# Nanobody mutations against an alkylmercury lyase

The target is alkylmercury lyase from Sulfolobaceae, possibly a single domain of it: MSEEILNKITSHRPTNFKIIEQDSKEIYVYCALDVLLYAALTCNDIIVETTLSGENTRFKLDANSELILSFINPHDAEKLPPSYNTPSTICPYSRFFTNLEEFESWRNTLPEEIRHLVIPISVKEALFIIKRYVISSLDNG

The starting nanobody, numbered sequentially along its chain: QVQLVESGGGLVQAEGSLRLSCLVSGDVSHVIYIGWYRQAPGKQREFVARITSVGYIDYADSVRGRFTISKDNSKKTLYLQMGSLQPEDTAVYYCRLLSIVNYWGQGTQVTVSS

Here is the predicted structure of the unmutated complex.
Amino acid sequence: MSEEILNKITSHRPTNFKIIEQDSKEIYVYCALDVLLYAALTCNDIIVETTLSGENTRFKLDANSELILSFINPHDAEKLPPSYNTPSTICPYSRFFTNLEEFESWRNTLPEEIRHLVIPISVKEALFIIKRYVISSLDNG
Amino acid sequence: QVQLVESGGGLVQAEGSLRLSCLVSGDVSHVIYIGWYRQAPGKQREFVARITSVGYIDYADSVRGRFTISKDNSKKTLYLQMGSLQPEDTAVYYCRLLSIVNYWGQGTQVTVSS
């Protein structure tokens, strides 16, 4: 189960979301949500390299993060057009931000029909929620 | 263990105002957002307003500029101030809290007469 999920979120090609493991191994995932899922599945604090405030930035991600995550609430995803309701179409809307002003500037560039479905949440809260989801999935598998 | 109780609904004339309250009880941690939804007869439940875990406030386009969402953490209460009400605002209004689990209140009826 967890190995299958890791294979689905990891990319063989470079992406804007690089994870640097303790042994200097570099892993690419498809979006910010995948970064959190990777951290939850591996039970590690990780080093992430991605665009933050317009710059390619390397930072440590842990349970005390003050970053903002853009998020499409699964309970609202059913309102997306069918072309947006797959992992490959949801991922472009999941990014990290340092503040709400940067989030809002980016959100305003999105298509109107999806703009209100993308909300900013704390990375800390998102990590907690994803860890609970991961535990539930492992218990079923 | 989380309960949401809405109040403040009722009958109001068009162009009138109404304030809804949602009392949150129980131990709620790790909130993604808290907000208001509404459902008119024969229609699907629709988003009205929400406050996310980082304090971001969002409104449906149909209510922007007329409705104001706010909260008082000391009273554990979420508010929806509704102004310039129109008959199309007639609906049952629900408080929603999204955490690990999706919590809904029982709803409060708002009826706007012409």
């Amino acid at each position: 189960m967890s190995e299958e999920i890791l294979n689905k979120i990891t990319s063989h090609r470079p992406t804007n979301f690089k994870i640097i493991e303790q042994d200097s191994k570099e892993i690419y995932v498809y979006c910010a949500l995948d970064v959190l899922l990777y951290a939850a599945l591996t039970c590690n604090d990780i080093i992430v390299e991605t665009t933050l405030s317009g710059e390619n930035t390397r930072f440590k991600l842990d349970a005390n993060s003050e970053l903002i995550l853009s998020f499409i609430n699964p309970h609202d995803a059913e309102k997306l057009p069918p072309s947006y309701n797959t992992p490959s179409t949801i991922c472009p809307y999941s990014r990290f931000f340092t503040n709400l002003e940067e989030f809002e500037s980016w959100r305003n560039t999105l298509p109107e029909e999806i703009r209100h479905l993308v909300i900013p949440i704390s990375v800390k809260e998102a990590l907690f929620i994803i860890k609970r989801y991961v535990i539930s999935s492992l218990d079923n598998g | 263990q989380v309960q949401l109780v809405e109040s403040g609904g009722g009958l109001v004339q068009a162009e009138g105002s109404l304030r809804l309250s949602c009392l949150v009880s129980g131990d709620v941690s790790h909130v993604i957002y808290i907000g208001w939804y509404r459902q008119a007869p024969g229609k699907q439940r629709e988003f009205v307003a929400r406050i996310t875990s980082v304090g971001y406030i969002d409104y449906a386009d149909s209510v922007r500029g007329r409705f104001t969402i706010s909260k008082d953490n000391s009273k554990k209460t979420l508010y929806l101030q509704m102004g310039s009400l129109q008959p199309e605002d007639t609906a049952v209004y629900y408080c929603r809290l999204l955490s690990i689990v999706n919590y809904w209140g029982q709803g409060t009826q708002v009826t706007v007469s012409s």

All structures and binding effects here are a model's predictions, plausible but unmeasured.

## Variant 1

The binder's Tyr33 contacts target Asn73 and Ile119, Ser53 the Ser122 backbone, and Leu98 Asn73, while Tyr56 lies against Leu100, Phe103 and Pro120 and hydrogen-bonds to Glu104 and Arg107. What do Y33D, S53G, Y56D and L98A do together?

Predicted binding is sharply reduced, and the starting sequence remains the working design. No reliable pose emerges. Losing so much side-chain surface may be responsible, but no single mutation can be blamed.

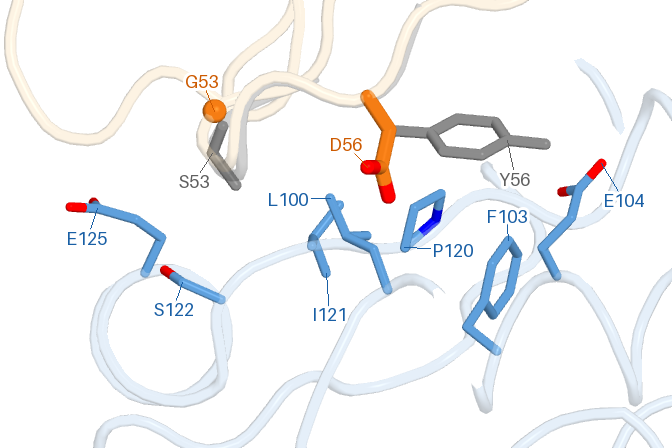
Y56D and S53G, laid onto the earlier pose near target Leu100, Phe103, Glu104 and Ser122, with old side chains gray, new ones orange and target residues blue. These views use one predicted model apiece and draw its polar contacts as dashes; the discussion ignores those that don't recur across predictions.

## Variant 2

In CDR1, Tyr33 hydrogen-bonds to target Asn73 and rests on Ile119. What follows from Y33S alone?

Predicted binding is improved, and this becomes the working design. Ser33 only grazes Ile119, but the binder's Phe47 and Asp58 now reach target His116. Removing the ring may let the binder settle differently, even though its Arg50 now nears the like-charged target Arg107.

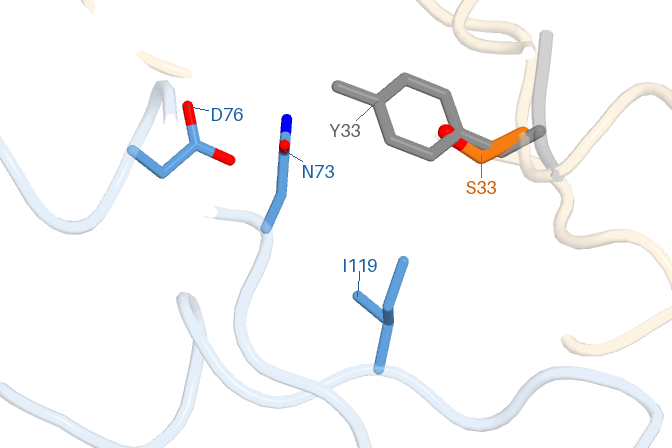
Y33S beside target Asn73, Asp76 and Ile119.

## Variant 3

Arg96 in CDR3 forms a salt bridge with target Asp76. Can R96K substitute?

The mutation reduces predicted binding and is dropped. Lys96 merely brushes target Asn73, and binder Asp58 and Leu98 lose contacts. Lysine keeps the charge but apparently lacks the reach or geometry for this bridge.

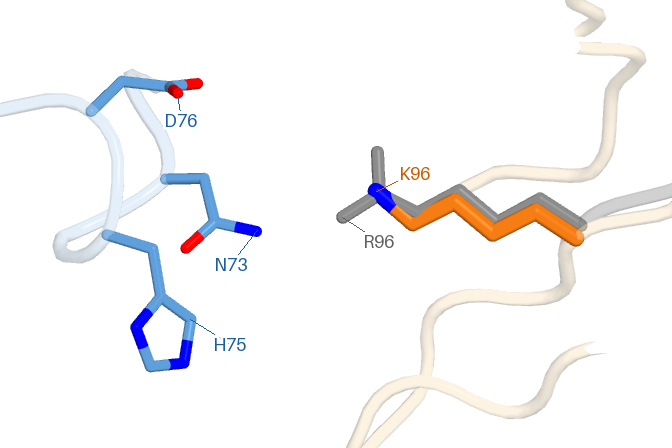
R96K near target Asn73, His75 and Asp76.

## Variant 4

Thr52 in CDR2 touches target Ile119 and Pro120, bonding to the latter's backbone, and Asn102 in CDR3 leans on His75. How do T52V and N102D fare?

Predicted binding is essentially unchanged, so neither is kept. Val52 preserves the packing without the hydrogen bond, and binder Ser53 loses its bond to target Ser122. Asp102 gains one to Asn73, perhaps offsetting those losses.

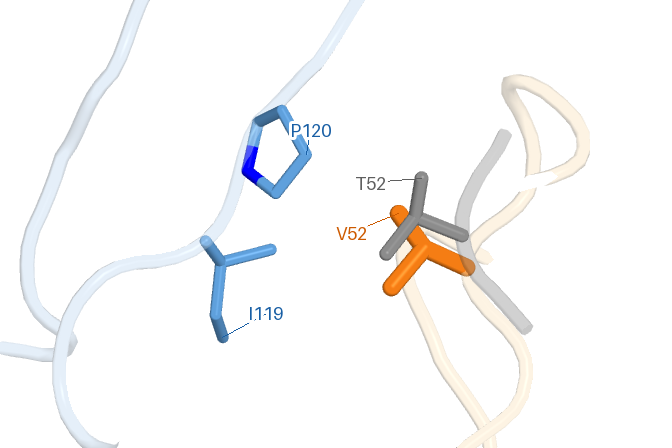
T52V against target Ile119 and Pro120.

## Variant 5

The binder's His30 contacts target Glu125 and Phe128, Ser33 skims Ile119, Arg50 meets His116 and Ile119, and Asp58 binds Arg107 and His116. What happens with H30F, S33I, R50Q and D58E?

Predicted binding is greatly reduced, and all four are discarded. The model finds no trustworthy pose. Several polar contacts are disturbed at once, leaving the cause unresolved.

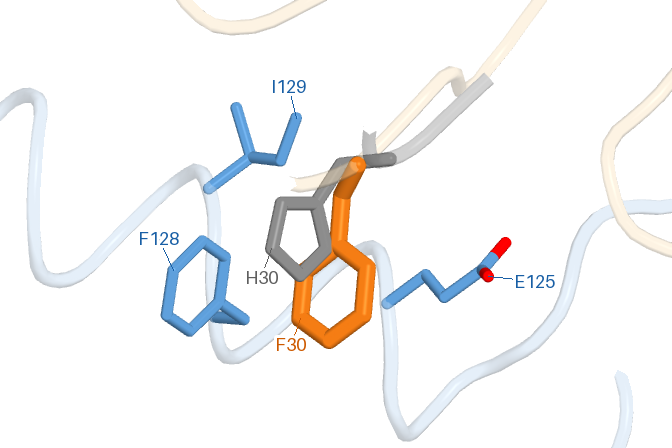
H30F near target Glu125, Phe128 and Ile129.

## Variant 6

His30 hydrogen-bonds to target Glu125 and touches Phe128, while Thr52 sits on Ile119 and Pro120. What is the effect of H30N with T52G?

The pair leaves predicted binding about level, and the working design stands. Gly52 makes no lasting contact, but Asn30 finds target Tyr133, binder Ile32 reaches Phe71, and Ser53 trades Ser122 for Glu125. The new contacts seem to compensate.

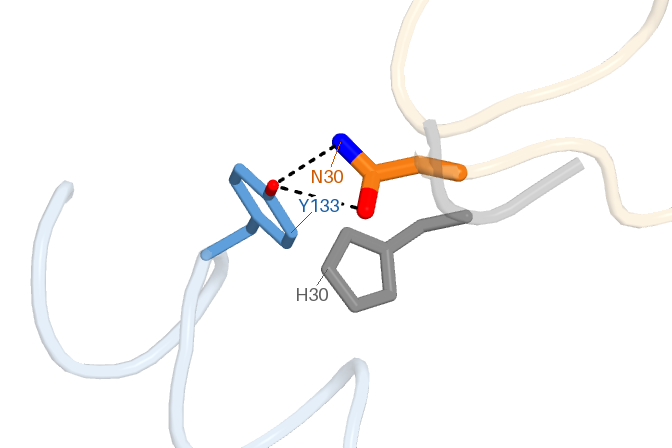
H30N near target Tyr133, with the old binder laid onto the new pose.

## Variant 7

Asp58 in CDR2 pairs with target Arg107 and hydrogen-bonds to His116. What does D58Q do?

Predicted binding is reduced, so aspartate stays. Gln58 bonds to the target's Val118 backbone instead, while binder Phe47 and Tyr56 lose packing on His116 and Arg107, respectively. A neutral amide cannot form the salt bridge, which probably steadies this patch.

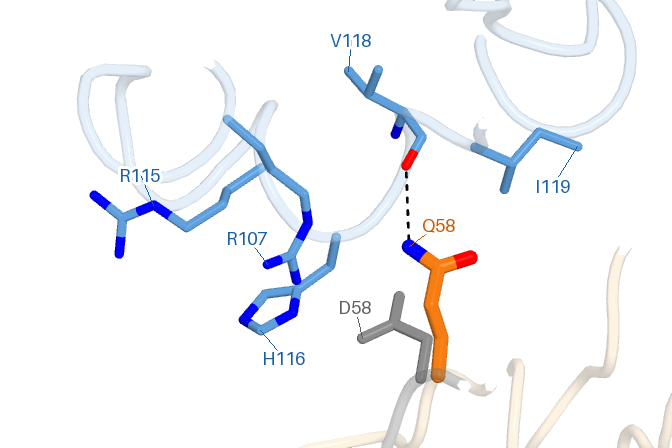
D58Q among target Arg107, His116 and Val118.

## Variant 8

Arg50 in CDR2 bonds to the target's His116 backbone and lies on Ile119, close to the positive Arg107. How does R50I fare?

It reduces predicted binding and is set aside. Ile50 retains Ile119 but loses the backbone bond. Binder Val54, Tyr56 and Asp58 also shed contacts, which seems to outweigh both the relieved repulsion and new CDR3 contacts.

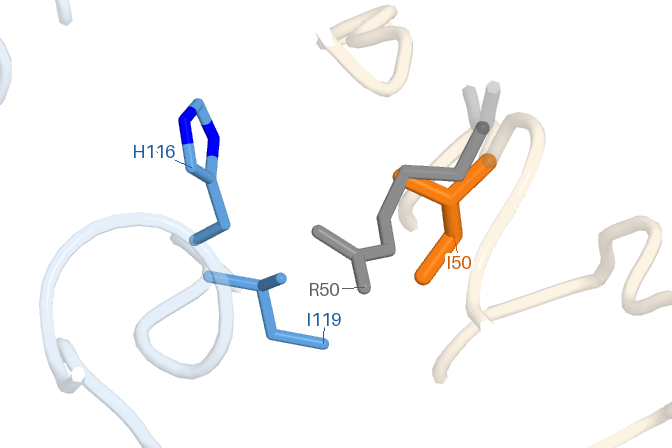
R50I beside target His116 and Ile119.

## Variant 9

Leu98 in CDR3 rests against target Asn73. What comes of L98N?

Predicted binding is reduced, and leucine is retained. Asn98 makes only glancing contact with target Phe71 and Asn73, suggesting that a small polar side chain covers this surface poorly.

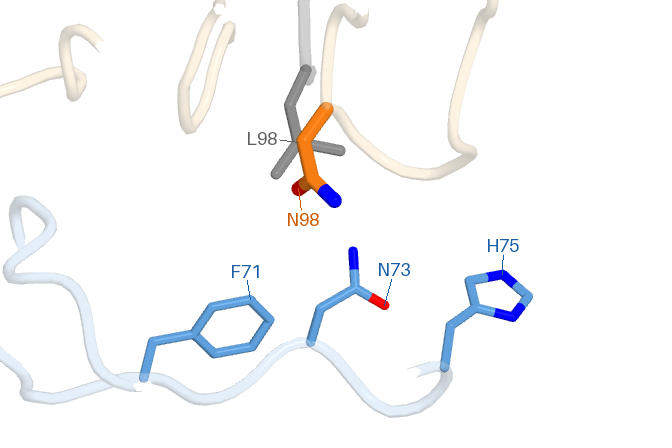
L98N near target Phe71, Asn73 and His75.

## Variant 10

Thr52 contacts target Ile119 and Pro120, and Leu98 contacts Asn73. What do T52V and L98Y yield?

Together they improve predicted binding and enter the working design. Val52 keeps its packing, while Tyr98 spans target Phe71 and Asn73. Binder Ser53 replaces His30 in bonding to target Glu125, and Ile100 gains Phe128. The ring's wider coverage is a plausible reason, though this variant cannot separate the mutations.

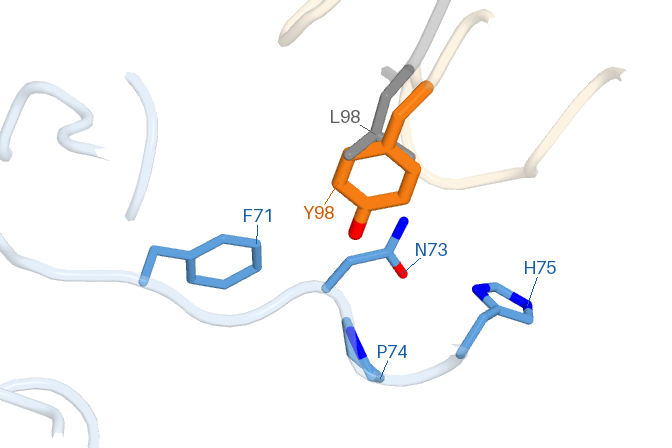
L98Y beside target Phe71, Asn73 and Pro74.

## Variant 11

Tyr56 in CDR2 touches target Leu100, Phe103, Glu104, Arg107 and Pro120, while Asn102 hydrogen-bonds to Asn73 and His75. What results from Y56N and N102Y?

Predicted binding falls steeply, and neither is adopted. There is no dependable pose. Variant 1 also removed the well-connected Tyr56, making its loss a suspect, but a bulky Tyr102 could contribute.

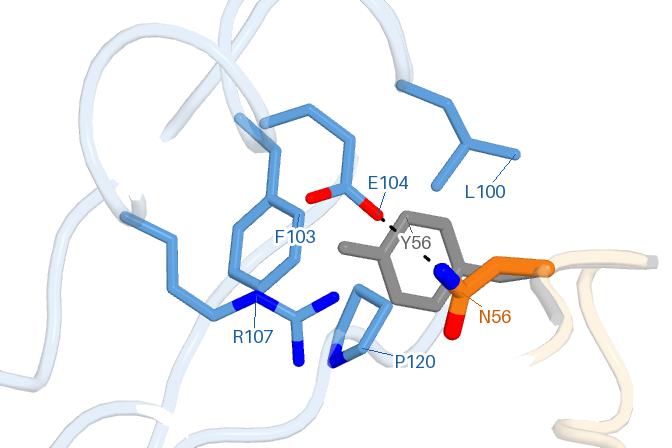
Y56N near target Phe103, Glu104, Arg107 and Pro120.

## Variant 12

Arg50 contacts target His116 and Ile119, and Arg96 bridges to Asp76. How do R50I and R96Y combine?

Predicted binding is about unchanged, and both arginines stay. Ile50 has no consistent partner, and Tyr96 hydrogen-bonds to target Asn73. The contacts do not explain why these losses are tolerated here when variants 3 and 8 suffered.

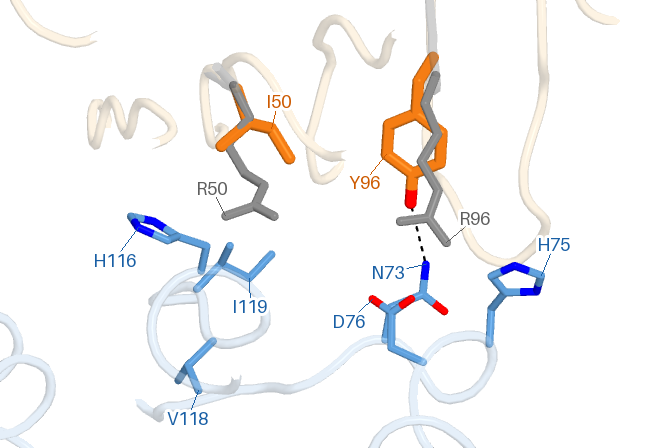
R96Y and R50I near target Asn73, Asp76, His116 and Ile119.

## Variant 13

Val54 in CDR2 lies along target Pro120, Ile121 and Ser122, and Tyr98 covers Phe71 and Asn73. What about V54T with Y98L?

The combination reduces predicted binding and is not kept. Thr54 bonds to the Pro120 backbone and touches Ile121, but Leu98 scarcely reaches Asn73. Binder Arg96 and Asn102 lose target Asp76 and His75, respectively, hinting that the ring supports its CDR3 neighbors, although Thr54 may share responsibility.

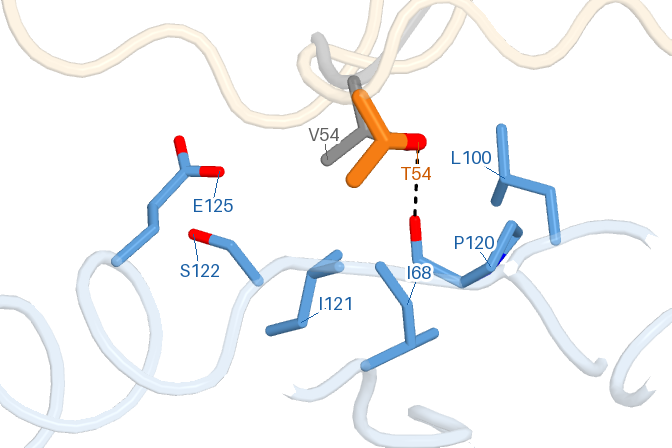
V54T beside target Pro120, Ile121 and Ser122.

## Variant 14

Arg50 meets target His116 and Ile119, while Tyr98 meets Phe71 and Asn73. What follows from R50Y and Y98R?

Predicted binding is strongly reduced, so the working design holds. Tyr50 bonds to the target's Val118 backbone, and Arg98 keeps Asn73 without Phe71. Binder Ile100 shifts from target Phe128 and Ile129 to Tyr133. Either mutation could be unsettling the fit.

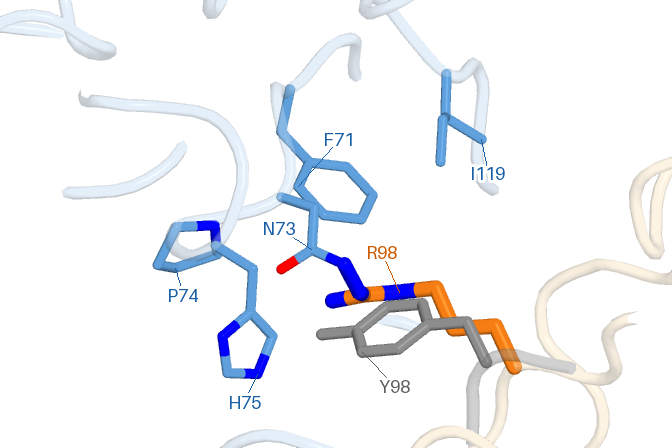
Y98R near target Phe71, Asn73 and Pro74.

## Variant 15

Val54 touches target Pro120, Ile121 and Ser122. What does V54L change?

Predicted binding hardly moves, and valine remains. Leu54 still rests on Pro120 and Ile121, so either aliphatic side chain seems adequate.

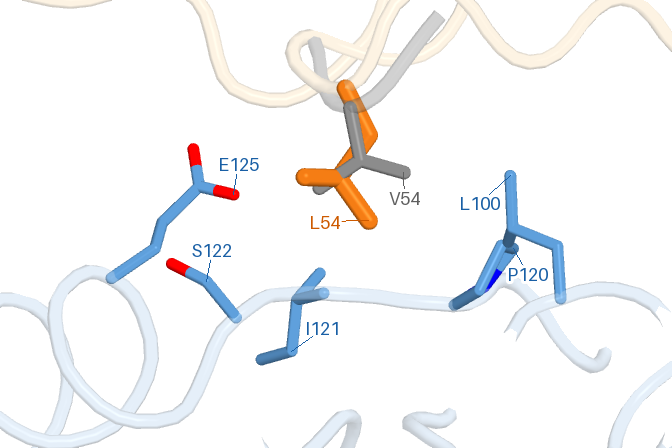
V54L against target Pro120, Ile121 and Ser122.

## Variant 16

The binder's Ser29 has no regular partner, Val54 lies along target Pro120 to Ser122, Ile100 touches Phe128 and Ile129, and Asn102 bonds to Asn73 and His75. What do S29D, V54L, I100T and N102D do?

Predicted binding is improved, and all four join the working design. Asp29 forms a salt bridge with target Arg132. Leu54 and Thr100 largely preserve the packing, and Asp102 still contacts Asn73 and His75. Binder His30 regains target Glu125, and Tyr98 adds Pro74. The new bridge is a likely contributor, since V54L alone was neutral, but it is never tested separately.

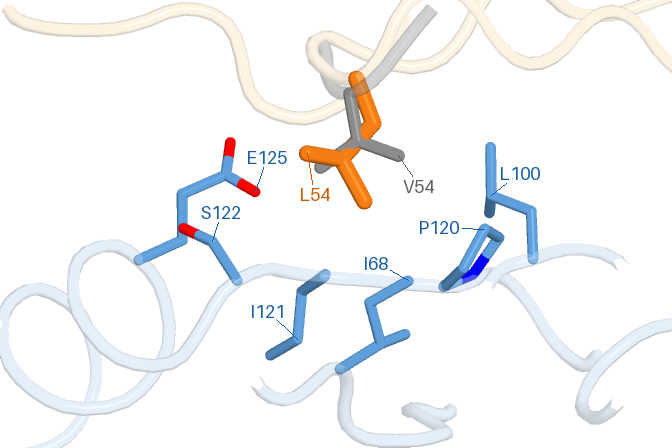
V54L near target Leu100, Pro120 and Ile121.

## Variant 17

Val52 sits on target Ile119 and Pro120. What does the reversion V52T do?

It leaves predicted binding much the same, so valine is kept. Thr52 touches only Ile119, binder Asp29 gains target Phe128, and Tyr56 loses packing on Arg107. This near tie suggests that L98Y drove the gain in variant 10.

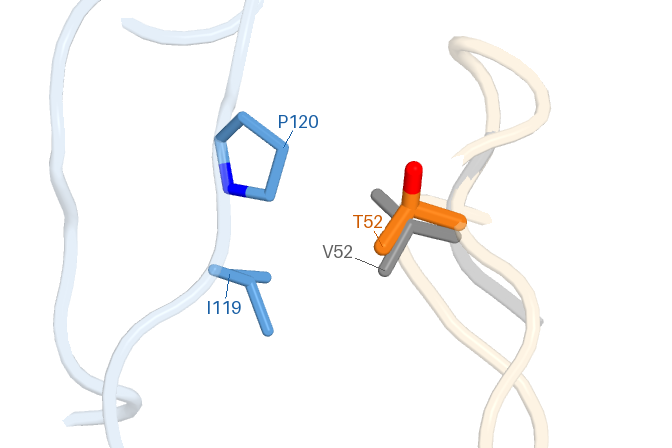
V52T beside target Ile119 and Pro120.

## What the target wants

The best design is variant 16, carrying S29D, Y33S, T52V, V54L, L98Y, I100T and N102D, with a confidently modeled interface and predicted binding far above the start: QVQLVESGGGLVQAEGSLRLSCLVSGDVDHVISIGWYRQAPGKQREFVARIVSLGYIDYADSVRGRFTISKDNSKKTLYLQMGSLQPEDTAVYYCRLYSTVDYWGQGTQVTVSS

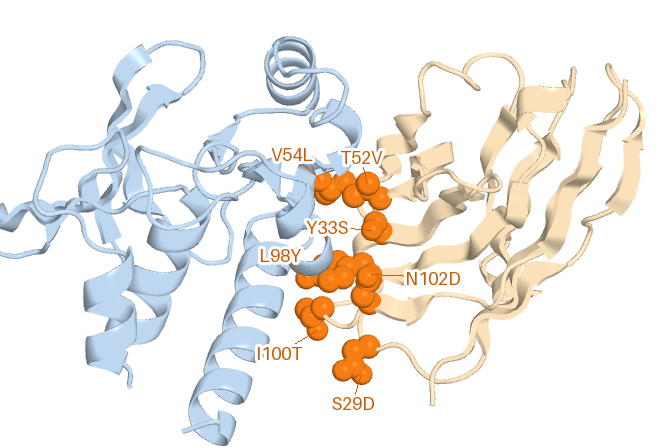
The final complex, with the target pale blue, the binder pale orange and side chains that differ from the start as orange spheres.

In CDR2, the predictions favor Tyr56 against target Phe103, Glu104, Arg107 and Pro120, with acidic Asp58 pairing with Arg107. Arg50 is the safest choice beside target His116. The target's Ile119 to Ile121 stretch accepts valine or threonine at binder position 52, and valine or leucine at 54.

In CDR1, they favor serine over tyrosine at 33 and, less certainly, aspartate at 29 facing target Arg132. In CDR3, they favor aromatic Tyr98 over target Phe71 to Pro74, Arg96 opposite Asp76, and a compact polar residue at 102.

Mutations to avoid are those that neutralize Asp58, put lysine at 96, or put a small polar residue at 98. Replacing Tyr56 also looks risky, although it is only ever changed alongside other residues.